# Substitutions in a minibinder against a DUF4936 family protein

The target is a DUF4936 family protein from Oxalobacteraceae.

Target sequence: MDLYIYYRVATERAPQLAHTVTAMQAELSRRHQVASALKRRPEVKDGHHTWMEVYLDIPDDFTTHVAQAALKSGADTLIEGQRHAELFISESSTSGSSCA

Starting binder sequence: GYLETADRLEREVAQFKRDIEAGEKTFPEMESSFYDILLDNGDLIDAIDAQLARTGEHREELLRILAKAKRTRHKLFGLWIPYEKANQ

Predicted starting complex, target first:
């Protein structure tokens, strides 16, 4: 199961957001052994960039750990609006799901 | 209203799927479309959540539209993730 988190950040806050989230992701990767990435849409719209955090093969409770880490690091104060989260399960990993 | 917006975003995801299948758009064009749909859909979800927090009126309808918007987001990611991998 993979976790995608996206939000808007004002362009002037981009360096601080990148620093804060990269440090946060490094700590989460050490504690939970979760591969992560941070992406930014190159286009500016209405003075904002869109950012995407990616976390691969997450353990149970990891969404809670990321939310707590964002609060602790102050990353949630750097964004405009909400941190949107989407969980995604690959088709090959759905053999135990309720698809029958 | 919210339902009309949810229906439009659903059609935009259907068009996004057809654009992937046609193969006529560049990766930057597809990436721009992905984020535009994603953010518009997120704005709809946030608006419905805010309305649900303000009032109990039309709660069942709002919950149905919210579920629809969340399904649209899930479908969009299901199209984007393999497309991005193939075109990185």
């Amino acid at each position: 199961m993979d976790l995608y988190i996206y939000y808007r950040v004002a362009t002037e806050r981009a360096p601080q957001l990148a620093h804060t989230v990269t440090a946060m992701q490094a700590e989460l990767s050490r504690r939970h052994q979760v591969a992560s990435a941070l992406k930014r849409r190159p286009e500016v719209k209405d003075g904002h960039h869109t950012w995407m955090e990616v976390y691969l093969d997450i353990p149970d409770d990891f969404t809670t750990h990321v939310a707590q880490a964002a609060l602790k690091s102050g990353a949630d104060t750097l964004i405009e609006g909400q941190r949107h989260a989407e969980l995604f399960i690959s088709e090959s990993s759905t053999s135990g799901s309720s698809c029958a | 209203g919210y339902l009309e917006t949810a229906d439009r975003l659903e059609r935009e995801v259907a068009q996004f799927k057809r654009d992937i299948e046609a193969g006529e758009k560049t990766f930057p064009e597809m990436e721009s479309s992905f984020y535009d749909i994603l953010l518009d859909n997120g704005d709809l979800i946030d608006a419905i959540d805010a309305q649900l927090a303000r009032t109990g009126e039309h709660r069942e309808e709002l919950l149905r539209i919210l579920a629809k918007a969340k399904r649209t987001r899930h479908k969009l990611f299901g199209l984007w993730i393999p497309y991005e991998k193939a075109n990185q």

Structures and outcomes alike are computed here: a prediction, not an experiment, decides how each design fares.

Round 1. Y35E/L38Y changes two residues in the binder's second helix, where Y35 rests against target R41 and T50, and L38 against target Y6. The pair ranks far worse than the starting design and is dropped. The prediction cannot place this binder reliably, so there are no new contacts to read. Lost aromatic packing at 35, crowding at 38, or both could be responsible.

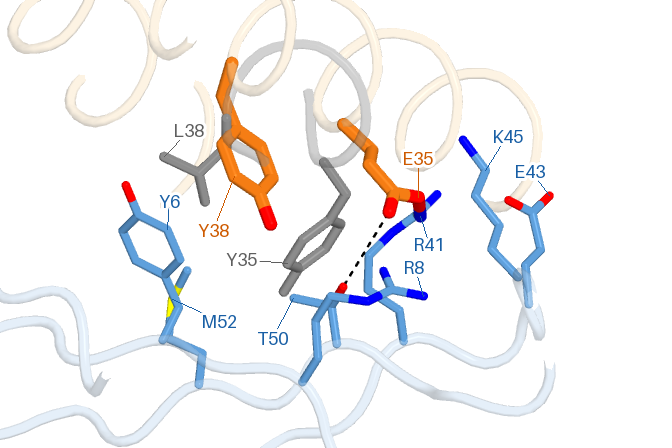
Y35E/L38Y near target Y6, R41 and T50, with old side chains in gray, new ones in orange and target residues in blue. Dashes in these pictures mark polar contacts in a single prediction; the text counts only contacts that most of the models share.

Round 2. R73S, in the third helix, replaces an arginine that lies against target Y6 and forms a salt bridge with target E86. It comes out ahead in the prediction and is kept. The serine hydrogen-bonds to both residues. Elsewhere, binder I45 gains contact with target H84, and binder D46 and D49 with target Q82, while binder S32 loses some hydrogen bonding. A smaller side chain may let the helices settle differently against the target's strands.

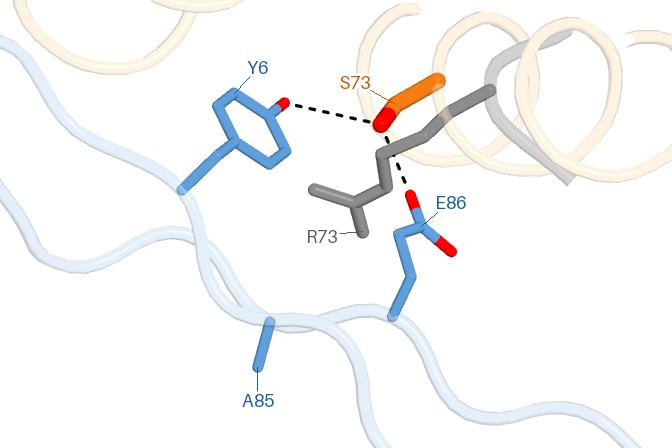
R73S beside target Y6 and E86.

Round 3. E31Q removes the charge from a second-helix residue with no steady target contact. The variant outperforms the best design so far in silico and takes its place. Q31 leans on P42 in a target loop, and binder S32 recovers a backbone hydrogen bond with target R41. A neutral amide may be easier to seat here, close to the target's acidic E43.

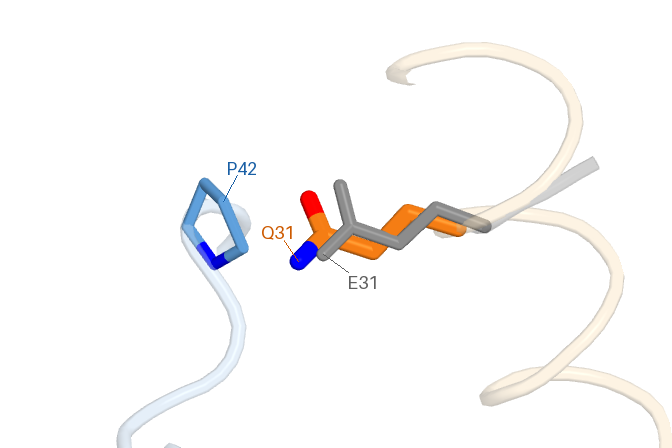
E31Q beside target P42.

Round 4. G42I/D46R enlarges two second-helix residues: G42 only grazes target H84, while D46 hydrogen-bonds to target Q82 and H84. The design falls far behind in the prediction and is discarded. No dependable bound arrangement emerges. Isoleucine may be too bulky, or arginine may disrupt the aspartate's hydrogen bonds, but the effects cannot be separated.

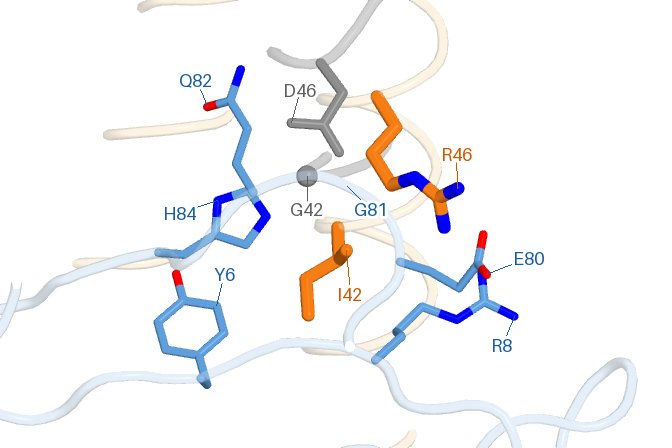
G42I/D46R near target Y6, R8, Q82 and H84.

Round 5. Y35Q/L38W returns to the binder tyrosine that meets target R41 and T50 and the leucine that meets target Y6. This combination underperforms badly in silico and is not kept. As in round 1, the binder's placement is uncertain. Both pairs remove the ring at 35 and enlarge 38, so either change could be the cause.

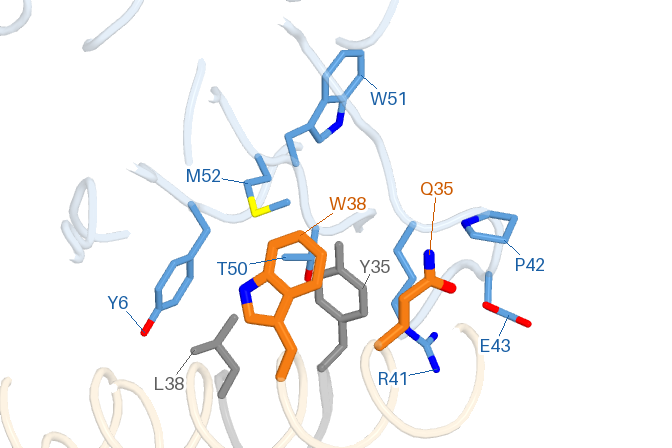
Y35Q/L38W near target Y6, R41, T50 and M52.

Round 6. E84M replaces the third-helix glutamate that forms a salt bridge with target K39. It ranks worse, so the glutamate stays. Methionine instead touches A100 at the target's C-terminus, and binder Q31 loses target P42. The new nonpolar contact seems a poor exchange for a charge pair.

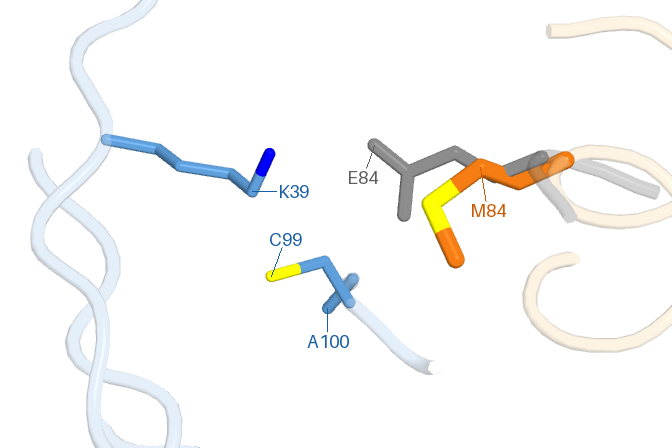
E84M with target K39, C99 and A100.

Round 7. Y35E now comes alone, replacing the ring that lies against target R41 and T50. It ranks far worse than the best design so far and is dropped. The glutamate forms a salt bridge with target R41 but loses T50, and binder Q31, S32 and D36 each lose an interaction with the target's R41–P42 loop. The ring probably supports this whole patch in a way that a complementary charge cannot.

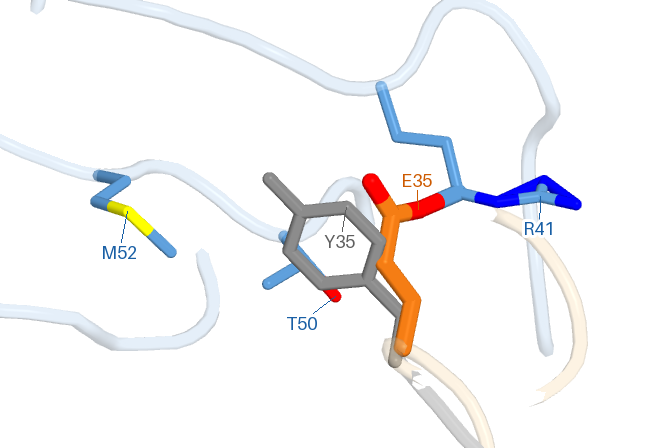
Y35E with target R41, T50 and M52.

Round 8. S73N puts a somewhat larger polar residue in place of the serine that hydrogen-bonds to target Y6 and E86. The prediction puts it behind, and serine is retained. Asparagine bonds to the same partners, but binder I45 loses target H84, and binder D46 trades its contacts with target Q82 for packing against H84. This partly undoes round 2, suggesting that size at 73 affects how the neighboring helix sits.

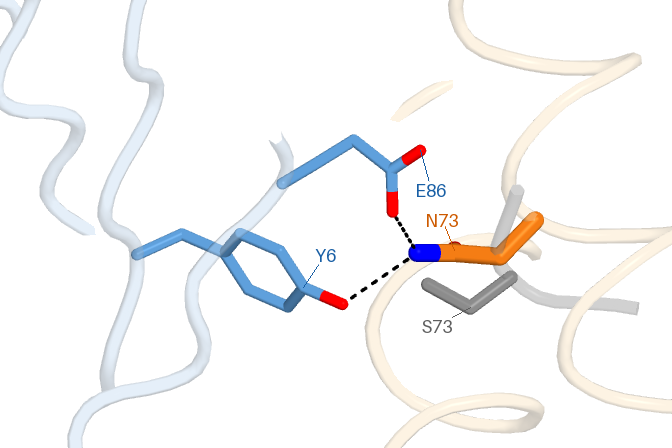
S73N beside target Y6 and E86.

Round 9. E84Y swaps the glutamate paired with target K39 for an aromatic residue. The variant underperforms by a wide margin in silico and is set aside. Tyrosine lies against target C99, the salt bridge is gone, and binder Q31 again leaves target P42. Together with round 6, this suggests that the negative charge is worth more than contact with the target's tail.

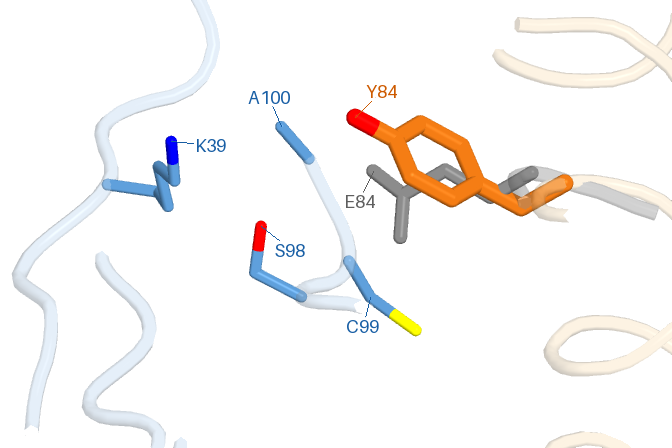
E84Y with target K39 and C99.

Round 10. L39D/G42A alters the second helix, where L39 sits against target R8 and T50 and G42 scarcely reaches target H84. The pair ranks better, and both substitutions are carried forward. D39 keeps contact with target R8, forms a salt bridge with R41 and hydrogen-bonds to T50. A42 packs against target H84, while binder S32 loses its backbone hydrogen bond. An acid plausibly suits the two arginines, and alanine may fill a small gap while favoring the helix, but neither can be credited alone.

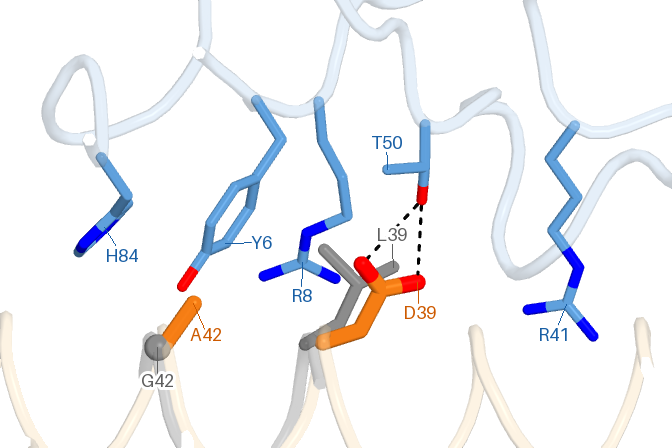
L39D/G42A with target R8, R41, T50 and H84.

Round 11. D36W replaces the second-helix aspartate that forms salt bridges with target R41 and K45. It comes out far behind in the prediction and is not adopted. Tryptophan touches both residues but cannot pair with their charges, and binder S32 loses its hydrogen bond to target R41. Binder D40 picks up a salt bridge to target K45, which apparently does not compensate.

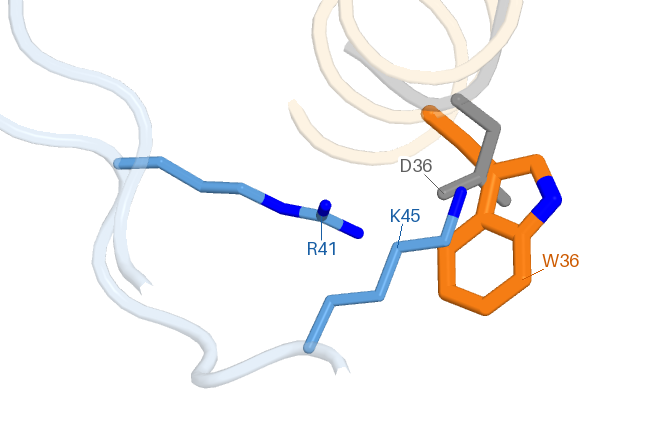
D36W beside target R41 and K45.

Round 12. H74R changes a third-helix histidine that hydrogen-bonds to target E86 and lies against E86 and F88. The ranking is about the same, so histidine stays. Arginine forms a salt bridge with target E86, while both it and binder F77 lack the earlier contact with target F88. Binder S32 regains its backbone hydrogen bond, and the gains and losses may roughly cancel.

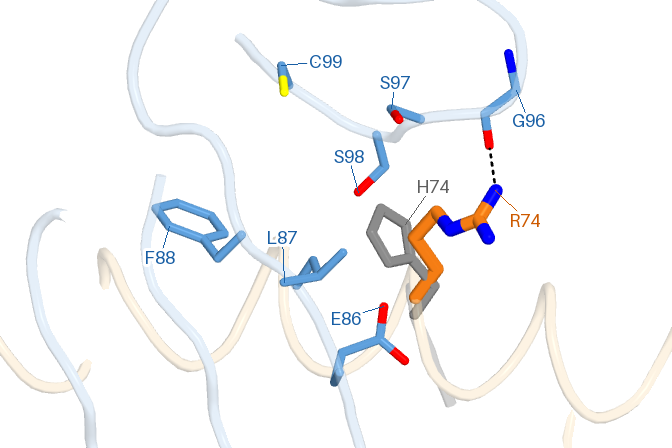
H74R near target E86, L87 and F88.

Round 13. D43L exchanges a second-helix aspartate, salt-bridged to target R8, for a nonpolar residue. The design runs about level in silico and is not kept. Leucine only brushes target R8, which binder D39 also stops packing against, while the backbone bond of binder S32 returns. This salt bridge appears more dispensable than those at binder positions 36 and 84.

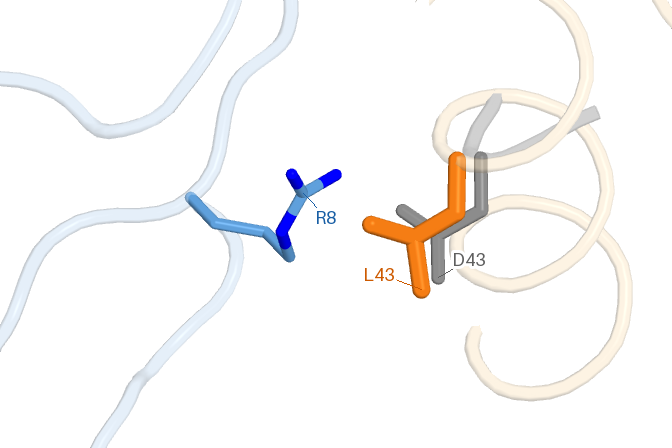
D43L beside target R8.

Round 14. S73A removes the hydroxyl that hydrogen-bonds to target Y6 and E86. The prediction is essentially unchanged, and serine remains. Alanine makes little contact with either residue, so those bonds seem unnecessary. Small size best explains the series, since alanine matches serine while asparagine and arginine rank below it.

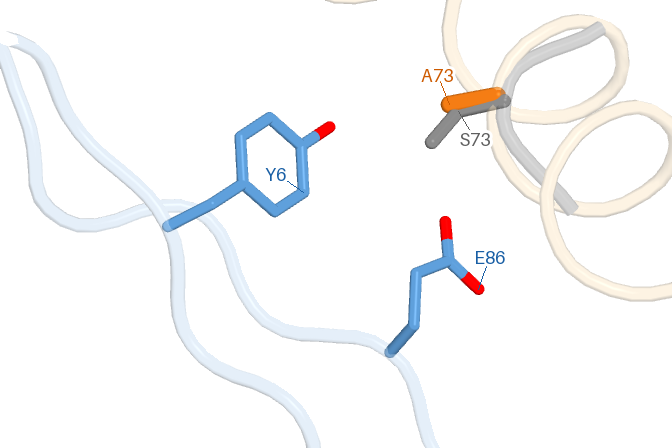
S73A beside target Y6 and E86.

Round 15. S32Q lengthens a second-helix residue that hydrogen-bonds to target R41. It roughly ties with the best design so far, which stands. Glutamine only skims target R41 and E43, and binder D39 loses its packing against target R8. The serine's bond probably adds little, perhaps because binder D36 and D39 already engage target R41.

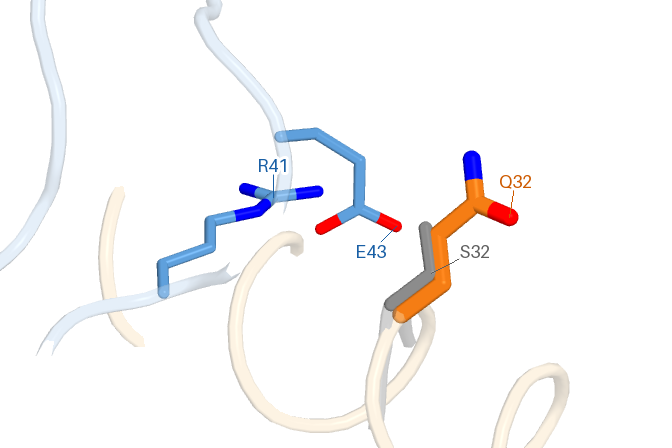
S32Q near target R41 and E43.

Round 16. D39E/D43Q changes two binder aspartates: D39 contacts target R8, R41 and T50, and D43 pairs with target R8. The result is neither ahead nor behind in the prediction, and both aspartates stay. E39 preserves the salt bridge to target R41 and the hydrogen bond to T50, while Q43 hardly reaches target R8. This fits either acid serving at 39 and the charge at 43 being optional.

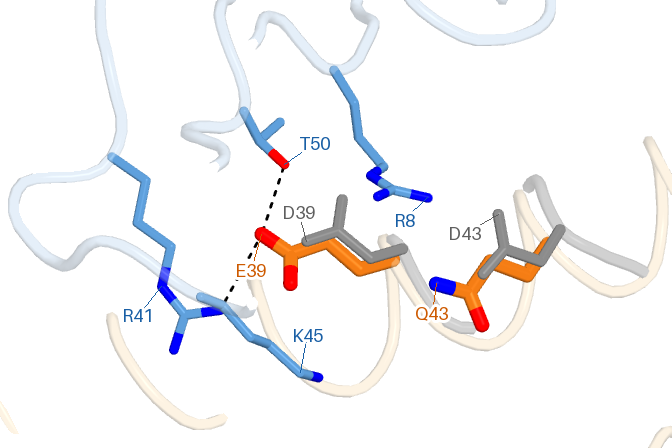
D39E/D43Q with target R8, R41 and T50.

Round 17. I45L replaces the second-helix isoleucine resting on target H84 with its isomer. The two designs rank about equally, and isoleucine is retained. Leucine makes the same contact, although binder D46 no longer packs against target Q82. The position seems tolerant of a change in branching.

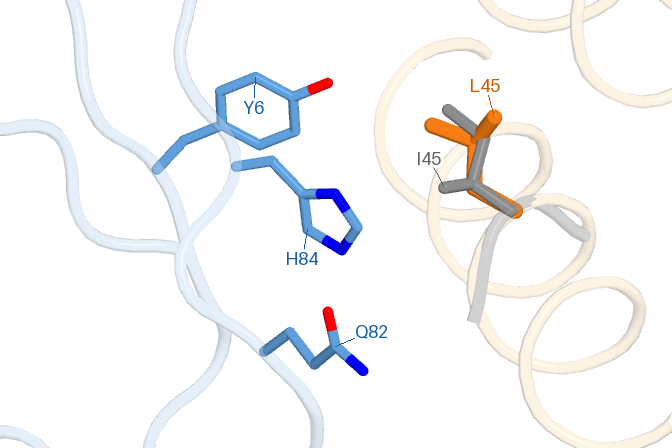
I45L near target Q82 and H84.

Round 18. S73R/F77M restores arginine in place of the serine bonded to target Y6 and E86, and replaces a third-helix phenylalanine nestled among target Y4, Y6, M52, E86 and F88. The pair ranks far worse and is dropped. R73 regains its salt bridge to target E86, M77 keeps only target Y4, M52 and F88, and binder H74 loses its backbone hydrogen bond with target E86. Round 2 suggests that arginine bears part of the cost. Losing the broad aromatic ring may add to it, but F77M is never tested alone.

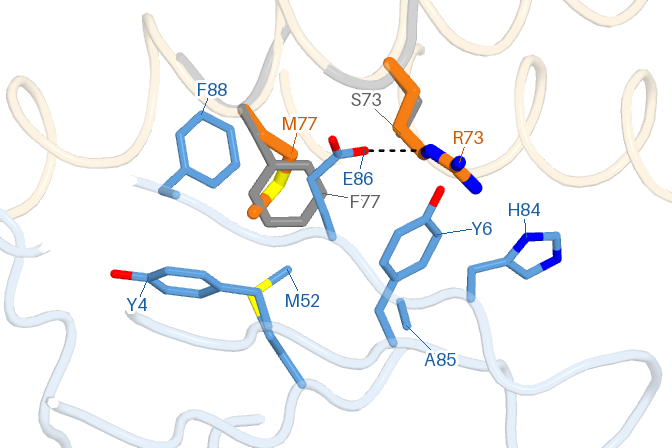
S73R/F77M among target Y4, Y6, M52, E86 and F88.

The best design overall carries E31Q/L39D/G42A/R73S. It ranks far better than the starting design, and its interface is predicted with confidence.

Final binder sequence: GYLETADRLEREVAQFKRDIEAGEKTFPEMQSSFYDILDDNADLIDAIDAQLARTGEHREELLRILAKAKRTSHKLFGLWIPYEKANQ

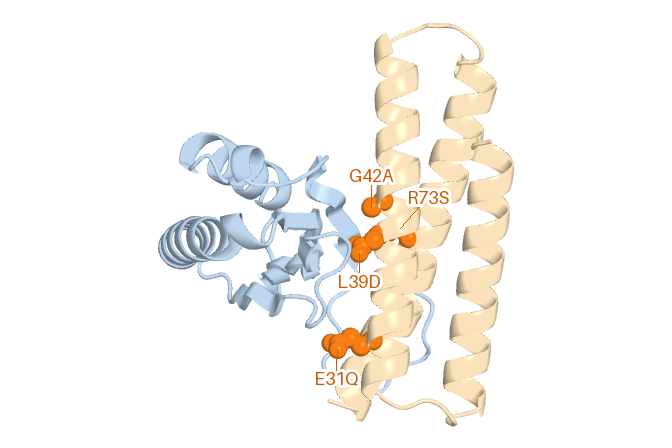
The final complex, with the target in pale blue, the binder in pale orange and the side chains of E31Q/L39D/G42A/R73S as orange spheres.

Against this target, the predictions favor aromatic and nonpolar packing on the strands, flanked by acids. Binder Y35 covers target R41 and T50, and every design lacking it ranks far worse. Binder F34, L38, F77 and I81 cover the surface formed by target Y4, Y6, M52 and F88, though their individual contributions are untested. Acids are favored at binder 36, facing target R41 and K45, and at binder 84, facing target K39. So are an acid at binder 39 together with alanine at 42, glutamine over glutamate at 31, and a small residue at 73.

Binder positions 32, 43, 45 and 74 tolerate the alternatives tried. The predictions argue against enlarging 73, trading the ring at 35 for an acid, replacing the acids at 36 or 84 with large uncharged residues, and placing bulky side chains at 42 and 46 together.